# Mutating an antibody Fv against a Microcystis glycosyltransferase

The target is a glycosyltransferase family A protein from Microcystis aeruginosa, possibly a single domain of it.

Target sequence: MLASFNQPILSIVSPTIGNFSGYWLQQLLSVQGNVEFILVYPPGTTAAFIADPRVKILYSLYKGETPQRAFGLMNATGQYILALDDDDFVHPDVVSHIPHPQLSHKLSPSRDLSKNT

Starting Fv, numbered sequentially along each chain: VH: DVQLQESGPSLVKPSQTLSLTCSVTGDSRSSRYWSWIRKFPGNRLEYMGYVEYDGDTYYNPSLKSRISITRDTSKNQYYLDLNSVTTEDTATYYCANSNFEYWGQGTLVTVSA VL: DIVLTQSPATLSVTPGNSVSLSCRASQSIDFFLHWYQQKSHESPRLLIKYATFLQSGIPSRFSGSGSGTDFTLSINSVETEDFGMYFCQQSQTLPLTFGGGTKLEIK

All structures and binding outcomes here come from computation, not measurement.

1. The first mutant has tyrosine in place of heavy-chain Asp54, which has no steady target contact, and phenylalanine in place of light-chain Gln92, which grazes target Ala47, Ala48 and Phe49. Against the starting design, it is predicted to be a far poorer binder. No reliable complex emerges, so neither mutation can be singled out, and both are dropped.

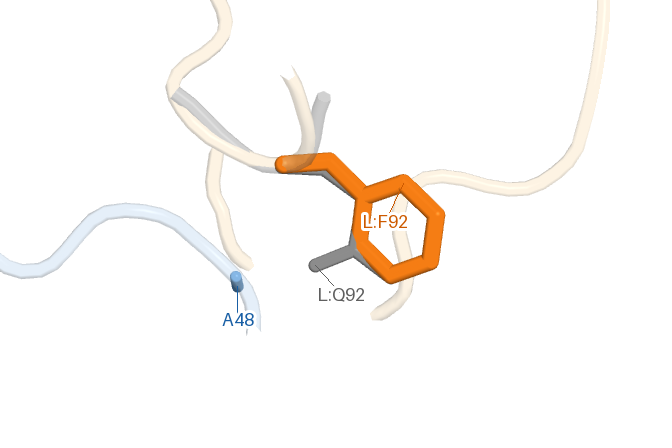
Phenylalanine in place of light-chain Gln92 near target Ala48, with the old side chain gray, the new one orange and the target blue. The close-ups each come from a single predicted structure, whose polar contacts are dashed; some don't hold up in repeat predictions, and the text doesn't count them.

2. Arginine goes in place of light-chain Gln92, at that same light contact in CDR-L3. With it, the binder is predicted to outbind the starting design. Arg92 packs against target Ala48 and hydrogen-bonds to the backbone of Thr46. Its long stem probably covers the alanine better while its tip reaches a polar partner. This becomes the working design.

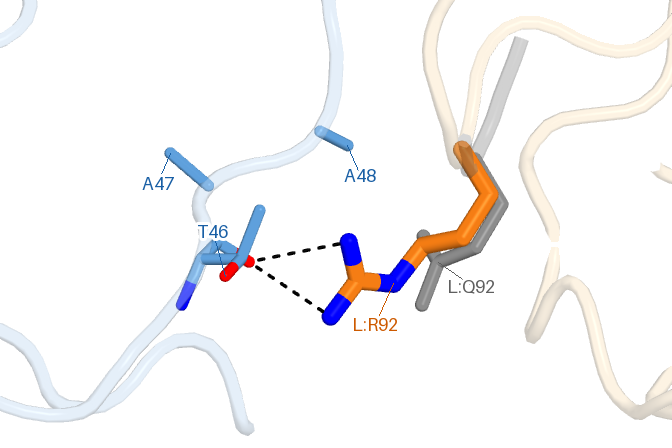
Arginine in place of light-chain Gln92, with target Thr46, Ala47 and Ala48.

3. Next comes glutamate in place of light-chain Phe53, a CDR-L2 residue lying against Gly22, Tyr23 and Gln26 on a target helix. Predicted binding strength shrinks. Glu53 keeps only Gln26, and light-chain Ser91 loses a hydrogen bond to the backbone of target Phe49. In this setting glutamate seems to cover less of the helix than the ring does, and Phe53 stays.

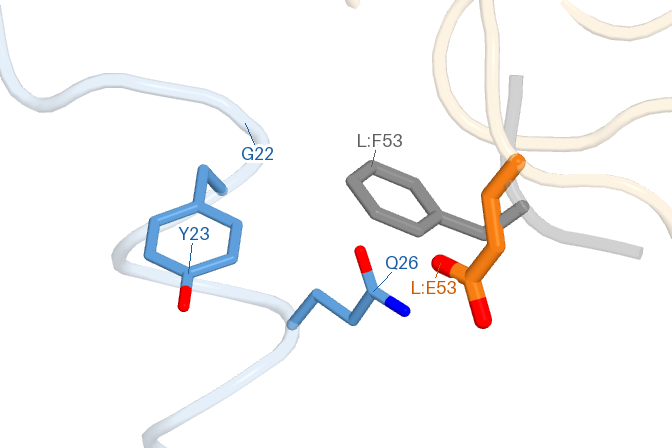
Glutamate in place of light-chain Phe53, with target Gly22, Tyr23 and Gln26.

4. This mutant puts tyrosine in place of heavy-chain Arg32, which rests on target Pro53 from CDR-H1 and hydrogen-bonds to the backbone of Val55. The swap weakens modelled binding. Tyr32 still meets Pro53, but the hydrogen bond is gone. The ring apparently offers nothing to make up for it, and is not kept.

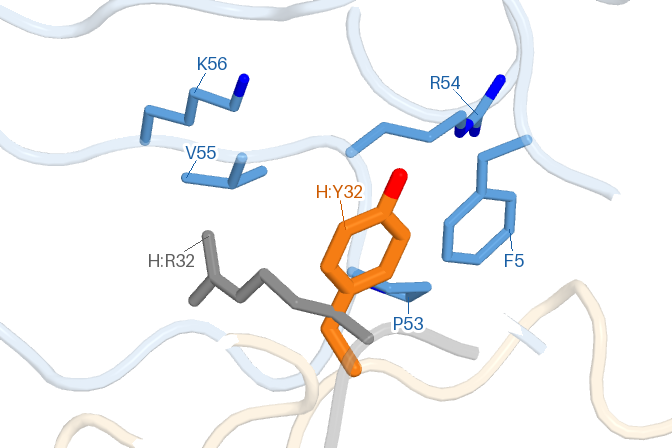
Tyrosine in place of heavy-chain Arg32, with target Pro53, Arg54 and Val55.

5. Arginine goes in place of heavy-chain Tyr33, which has no steady contact in the working design, and aspartate in place of light-chain Leu94, which sits against target Phe49. The pair is predicted to leave a much poorer binder, with no trustworthy pose. Two new charges near an aromatic ring could be costly, though their effects cannot be separated. Neither carries forward.

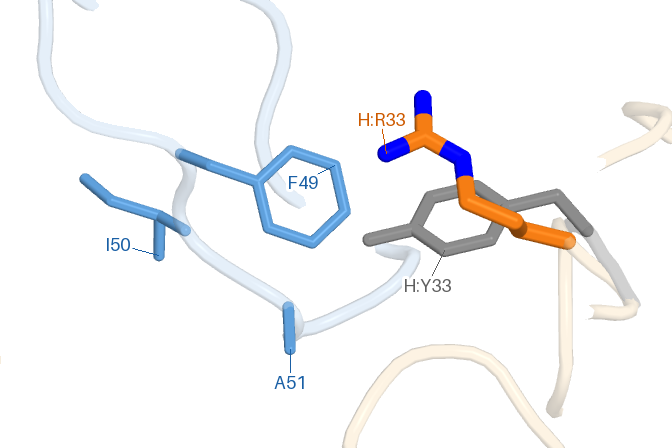
Arginine in place of heavy-chain Tyr33, laid onto the earlier design's pose, with target Phe49, Ile50 and Ala51.

6. Here aspartate stands in place of light-chain Ser91, a CDR-L3 residue that packs against target Phe49 and hydrogen-bonds to its backbone. The mutant is expected to underperform the working design by a wide margin. Its placement on the target is uncertain. A likely reason is that this snug spot suits a small neutral residue, while a carboxylate would have to shed water with no positive partner. Ser91 stays.

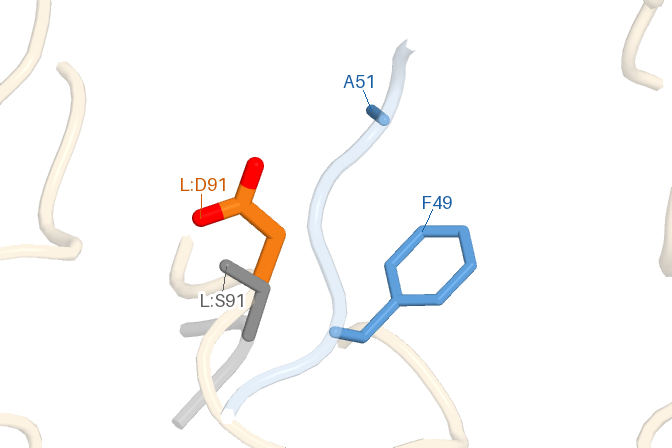
Aspartate in place of light-chain Ser91, with target Phe49 and Ala51.

7. Two arginines change together. Glutamate goes in place of heavy-chain Arg32, giving up the side chain that meets target Pro53 and Val55, and phenylalanine in place of light-chain Arg92, which meets Thr46 and Ala48. Predicted binding grows, and both mutations join the working design. Glu32 only brushes Pro53. Phe92 packs against Ala48 and forms a backbone hydrogen bond with Phe49, while light-chain Ser91 loses its bonds to that residue. Heavy-chain Tyr33 gains target Asp52, and light-chain Phe32 trades Phe20 for Leu25. The interface seems to have resettled, and neither mutation alone can take the credit. Phe92 also appeared in the first mutant, so that loss probably reflects Tyr54 or the different background.

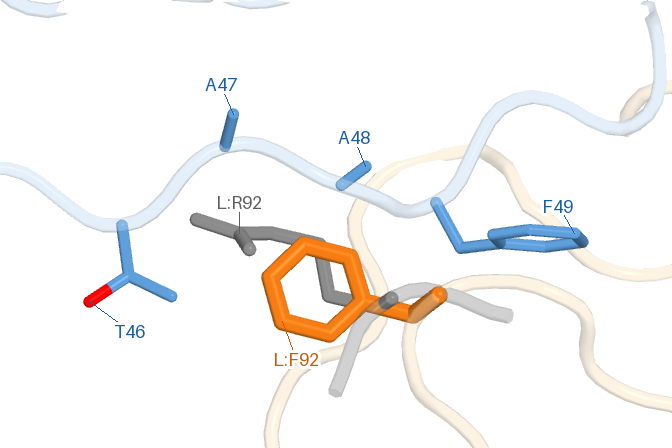
Phenylalanine in place of light-chain Arg92, with target Thr46, Ala47, Ala48 and Phe49.

8. In CDR-H1, proline goes in place of heavy-chain Arg29, which lies near the like charge of target Arg54, and histidine in place of heavy-chain Tyr33, which spans Phe49, Ala51, Asp52 and Pro53. Together they sharply weaken computed binding. Pro29 has no steady contact, His33 retains only Pro53, and light-chain Phe31 loses target Leu25. The smaller ring may cover too little of the target loop, or proline may distort the CDR. Both are dropped.

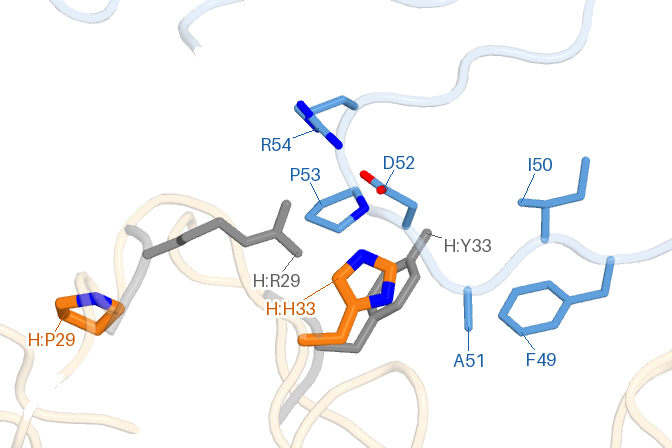
Histidine in place of heavy-chain Tyr33 and proline in place of heavy-chain Arg29, with the target stretch from Phe49 to Arg54.

9. This mutant has tryptophan in place of heavy-chain Asn99, a CDR-H3 residue just touching target Ala51, and valine in place of light-chain Phe32, which lies against Leu25 and Ala48 from CDR-L1. It is predicted to be a far poorer binder than the working design, and yields no dependable pose. Tryptophan could crowd the interface, or valine could leave a gap. Neither is kept.

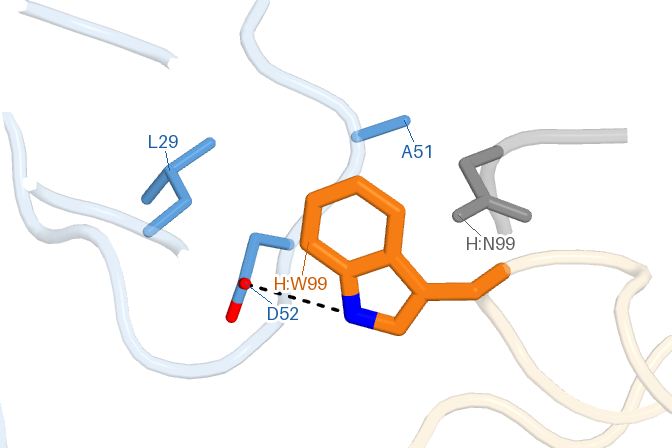
Tryptophan in place of heavy-chain Asn99, with target Leu29, Ala51 and Asp52.

10. Tyrosine in place of light-chain Phe32 adds a hydroxyl to the ring touching target Leu25 and Ala48. With it, the binder is expected to outbind the working design, and Tyr32 is carried forward. The ring keeps both partners, and heavy-chain Arg29 gains a salt bridge with target Asp52. The local contacts do not explain the gain, though a small shift in pose might.

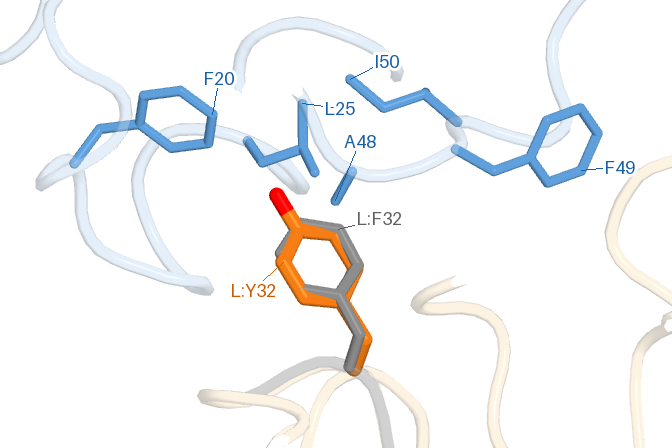
Tyrosine in place of light-chain Phe32, with target Phe20, Leu25, Ala48 and Phe49.

11. Glutamate in place of light-chain Phe53 returns, now that the ring touches target Tyr23 and Gln26 only. Predicted binding strength persists at about the same level. Glu53 holds both contacts and light-chain Lys49 gains Gln26, while heavy-chain Ser31 loses Arg54. Unlike in the third mutant, glutamate covers what the ring covered, which may be why it is tolerated. The working design keeps Phe53.

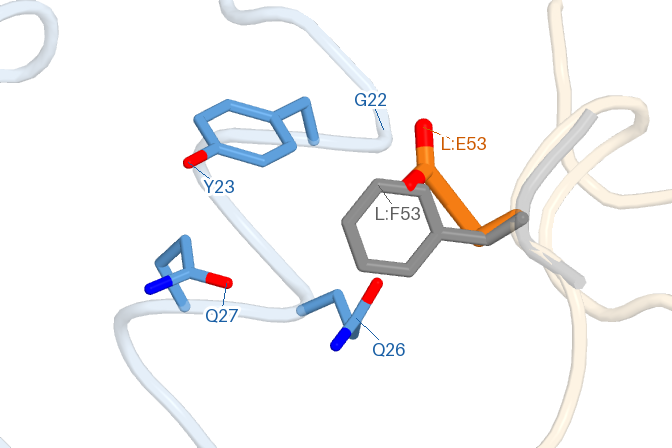
Glutamate in place of light-chain Phe53, with target Gly22, Tyr23, Gln26 and Gln27.

12. Asparagine goes in place of light-chain Tyr32, the ring bridging target Leu25 and Ala48. This greatly weakens predicted binding, and no credible pose remains. A short polar amide probably cannot fill the nonpolar space between the target's helix and loop. That would fit the ninth mutant too, where valine occupies this position. Tyr32 stays.

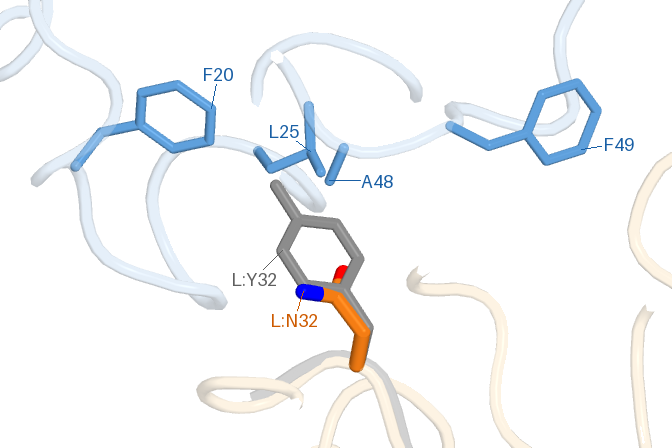
Asparagine in place of light-chain Tyr32, laid onto the earlier design's pose, with target Phe20, Leu25, Ala48 and Phe49.

13. Serine goes in place of heavy-chain Asp54, a CDR-H2 residue with no lasting hold on the target. The change is predicted to leave an essentially unchanged binder. Ser54 makes no steady contact either, so the charge here seems unimportant, although this says little about something as bulky as tyrosine. Asp54 is retained.

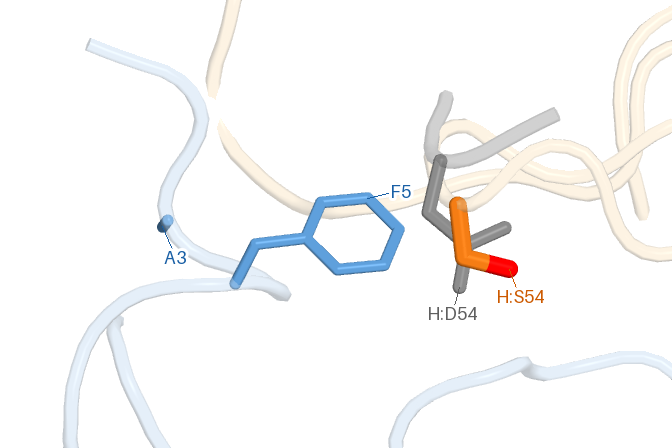
Serine in place of heavy-chain Asp54, with target Ala3 and Phe5.

14. This mutant has phenylalanine in place of light-chain Tyr32, which contacts target Leu25 and Ala48, and lysine in place of light-chain Thr52, which has no steady partner. In the model it falls far short of the working design. Phe32 now only skims Leu25 and Leu29, and Lys52 skims Tyr23, Gln26 and Gln27. Heavy-chain Ser31 loses target Arg54, heavy-chain Tyr50 loses Phe49, and light-chain Tyr50 loses Gln26. Undoing the tenth mutant's gain probably accounts for some of the drop, and lysine may add to it by shifting the pose. Both are dropped.

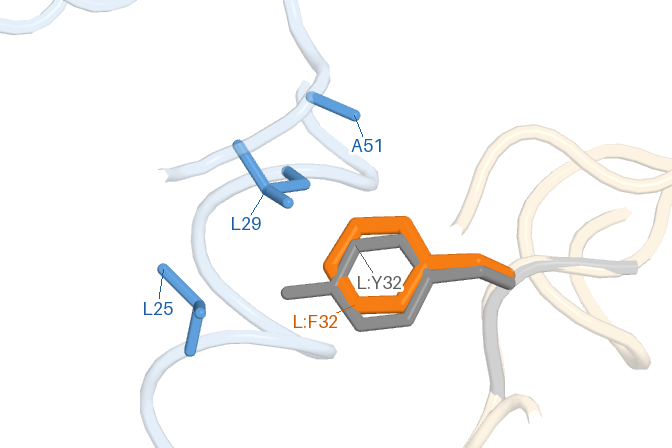
Phenylalanine in place of light-chain Tyr32, with the old binder laid onto the new pose, beside target Leu25, Leu29 and Ala51.

15. Lysine goes in place of light-chain Phe31, whose ring spreads from CDR-L1 over target Phe20, Ser21, Gly22 and Leu25. Computed binding strength shrinks steeply, and the binder finds no convincing position. Glycine leaves an open surface at the start of the helix that suits a flat ring, and a flexible charged chain is probably a poor substitute. Phe31 stays.

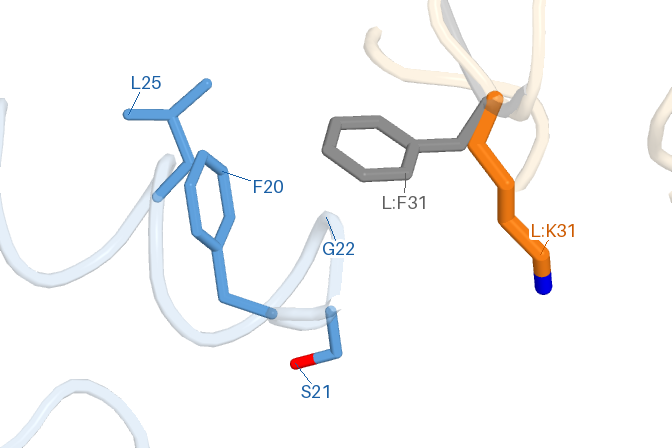
Lysine in place of light-chain Phe31, laid onto the earlier design's pose, with target Phe20, Ser21, Gly22 and Leu25.

16. Glutamine in place of light-chain Phe92 restores the starting residue where the ring covers target Ala48 and the backbone bonds to Phe49. The reversal strongly weakens predicted binding and is not kept. Gln92 preserves the backbone bond but loses Ala48. Light-chain Tyr50 gains target Leu29, while heavy-chain Arg29 loses its salt bridge and heavy-chain Ser31 loses Arg54. The backbone bond alone seems insufficient without a side chain covering Ala48.

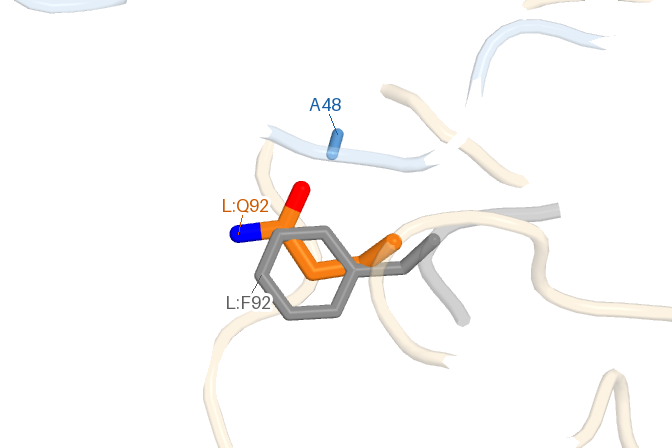
Glutamine in place of light-chain Phe92, with target Ala48.

17. Isoleucine goes in place of light-chain Phe92, at the same contact with target Ala48 and Phe49. Against the working design, it is predicted to leave binding about unchanged. Ile92 keeps both the packing and the backbone bond, though heavy-chain Ser31 loses target Arg54 and light-chain Tyr50 loses Gln26. Nonpolar cover for Ala48 thus appears to matter more than aromaticity. With no gain, Phe92 remains.

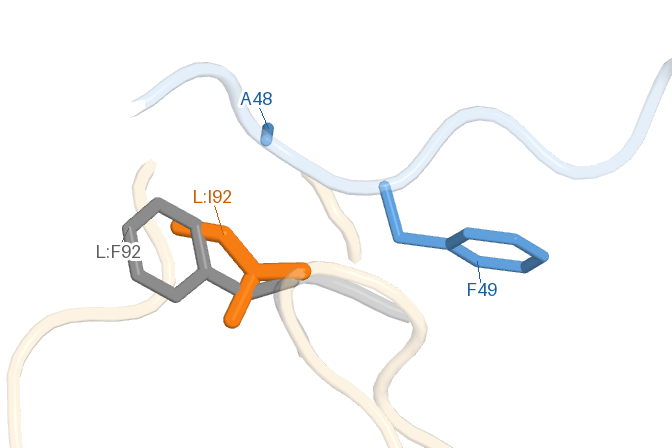
Isoleucine in place of light-chain Phe92, with target Ala48 and Phe49.

18. Lysine goes in place of light-chain Thr52, which makes no steady contact, and glutamate in place of light-chain Phe53, which rests on target Tyr23 and Gln26. The mutant is expected to underperform the working design badly. Lys52 finds no stable partner, while Glu53 keeps both contacts and hydrogen-bonds to the Tyr23 backbone. Light-chain Lys49 gains target Gln26 and light-chain Tyr50 gains Gly22, but the salt bridge from heavy-chain Arg29 disappears. Since Glu53 alone is neutral on this background, suspicion falls on Lys52 or the pairing. Neither is kept.

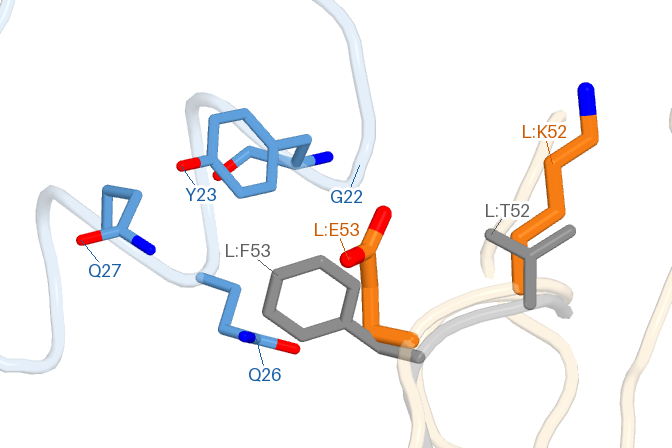
Glutamate in place of light-chain Phe53 and lysine in place of light-chain Thr52, with target Gly22, Tyr23, Gln26 and Gln27.

The best design overall is the tenth mutant, carrying heavy-chain Glu32 and light-chain Tyr32 and Phe92. It is predicted to bind far better than the starting design, with a confidently modelled interface.

Final sequence: VH: DVQLQESGPSLVKPSQTLSLTCSVTGDSRSSEYWSWIRKFPGNRLEYMGYVEYDGDTYYNPSLKSRISITRDTSKNQYYLDLNSVTTEDTATYYCANSNFEYWGQGTLVTVSA VL: DIVLTQSPATLSVTPGNSVSLSCRASQSIDFYLHWYQQKSHESPRLLIKYATFLQSGIPSRFSGSGSGTDFTLSINSVETEDFGMYFCQQSFTLPLTFGGGTKLEIK

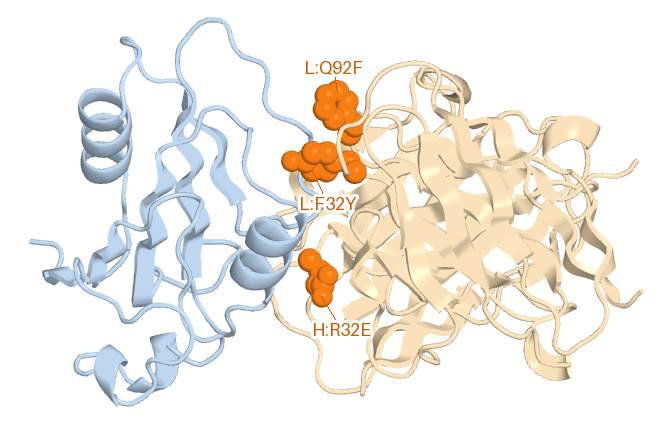
The whole final complex, with the target pale blue, the binder pale orange and the side chains that differ from the start as orange spheres.

The predictions favor a binder that covers two neighboring target surfaces with aromatic and nonpolar side chains. On the helix around target Gly22 and Leu25, they favor a ring at light-chain 31, supported by light-chain Tyr50. Light-chain 32 bridges to the target loop and does best as tyrosine. On that loop, Ala48 wants nonpolar cover from light-chain 92, either phenylalanine or isoleucine. Target Phe49 is enclosed by heavy-chain Tyr33 and Tyr50 and light-chain Leu94 and Leu96, and a salt bridge from heavy-chain Arg29 to target Asp52 accompanies the best design.

There is some latitude at heavy-chain 54, which accepts serine, and at light-chain 53, which accepts glutamate in some backgrounds. The predictions argue against charge at light-chain 31 or 91, a short polar residue at light-chain 32, and glutamine at light-chain 92. Lysine at light-chain 52 and replacements for heavy-chain Tyr33 also look risky, although they appear only alongside other mutations.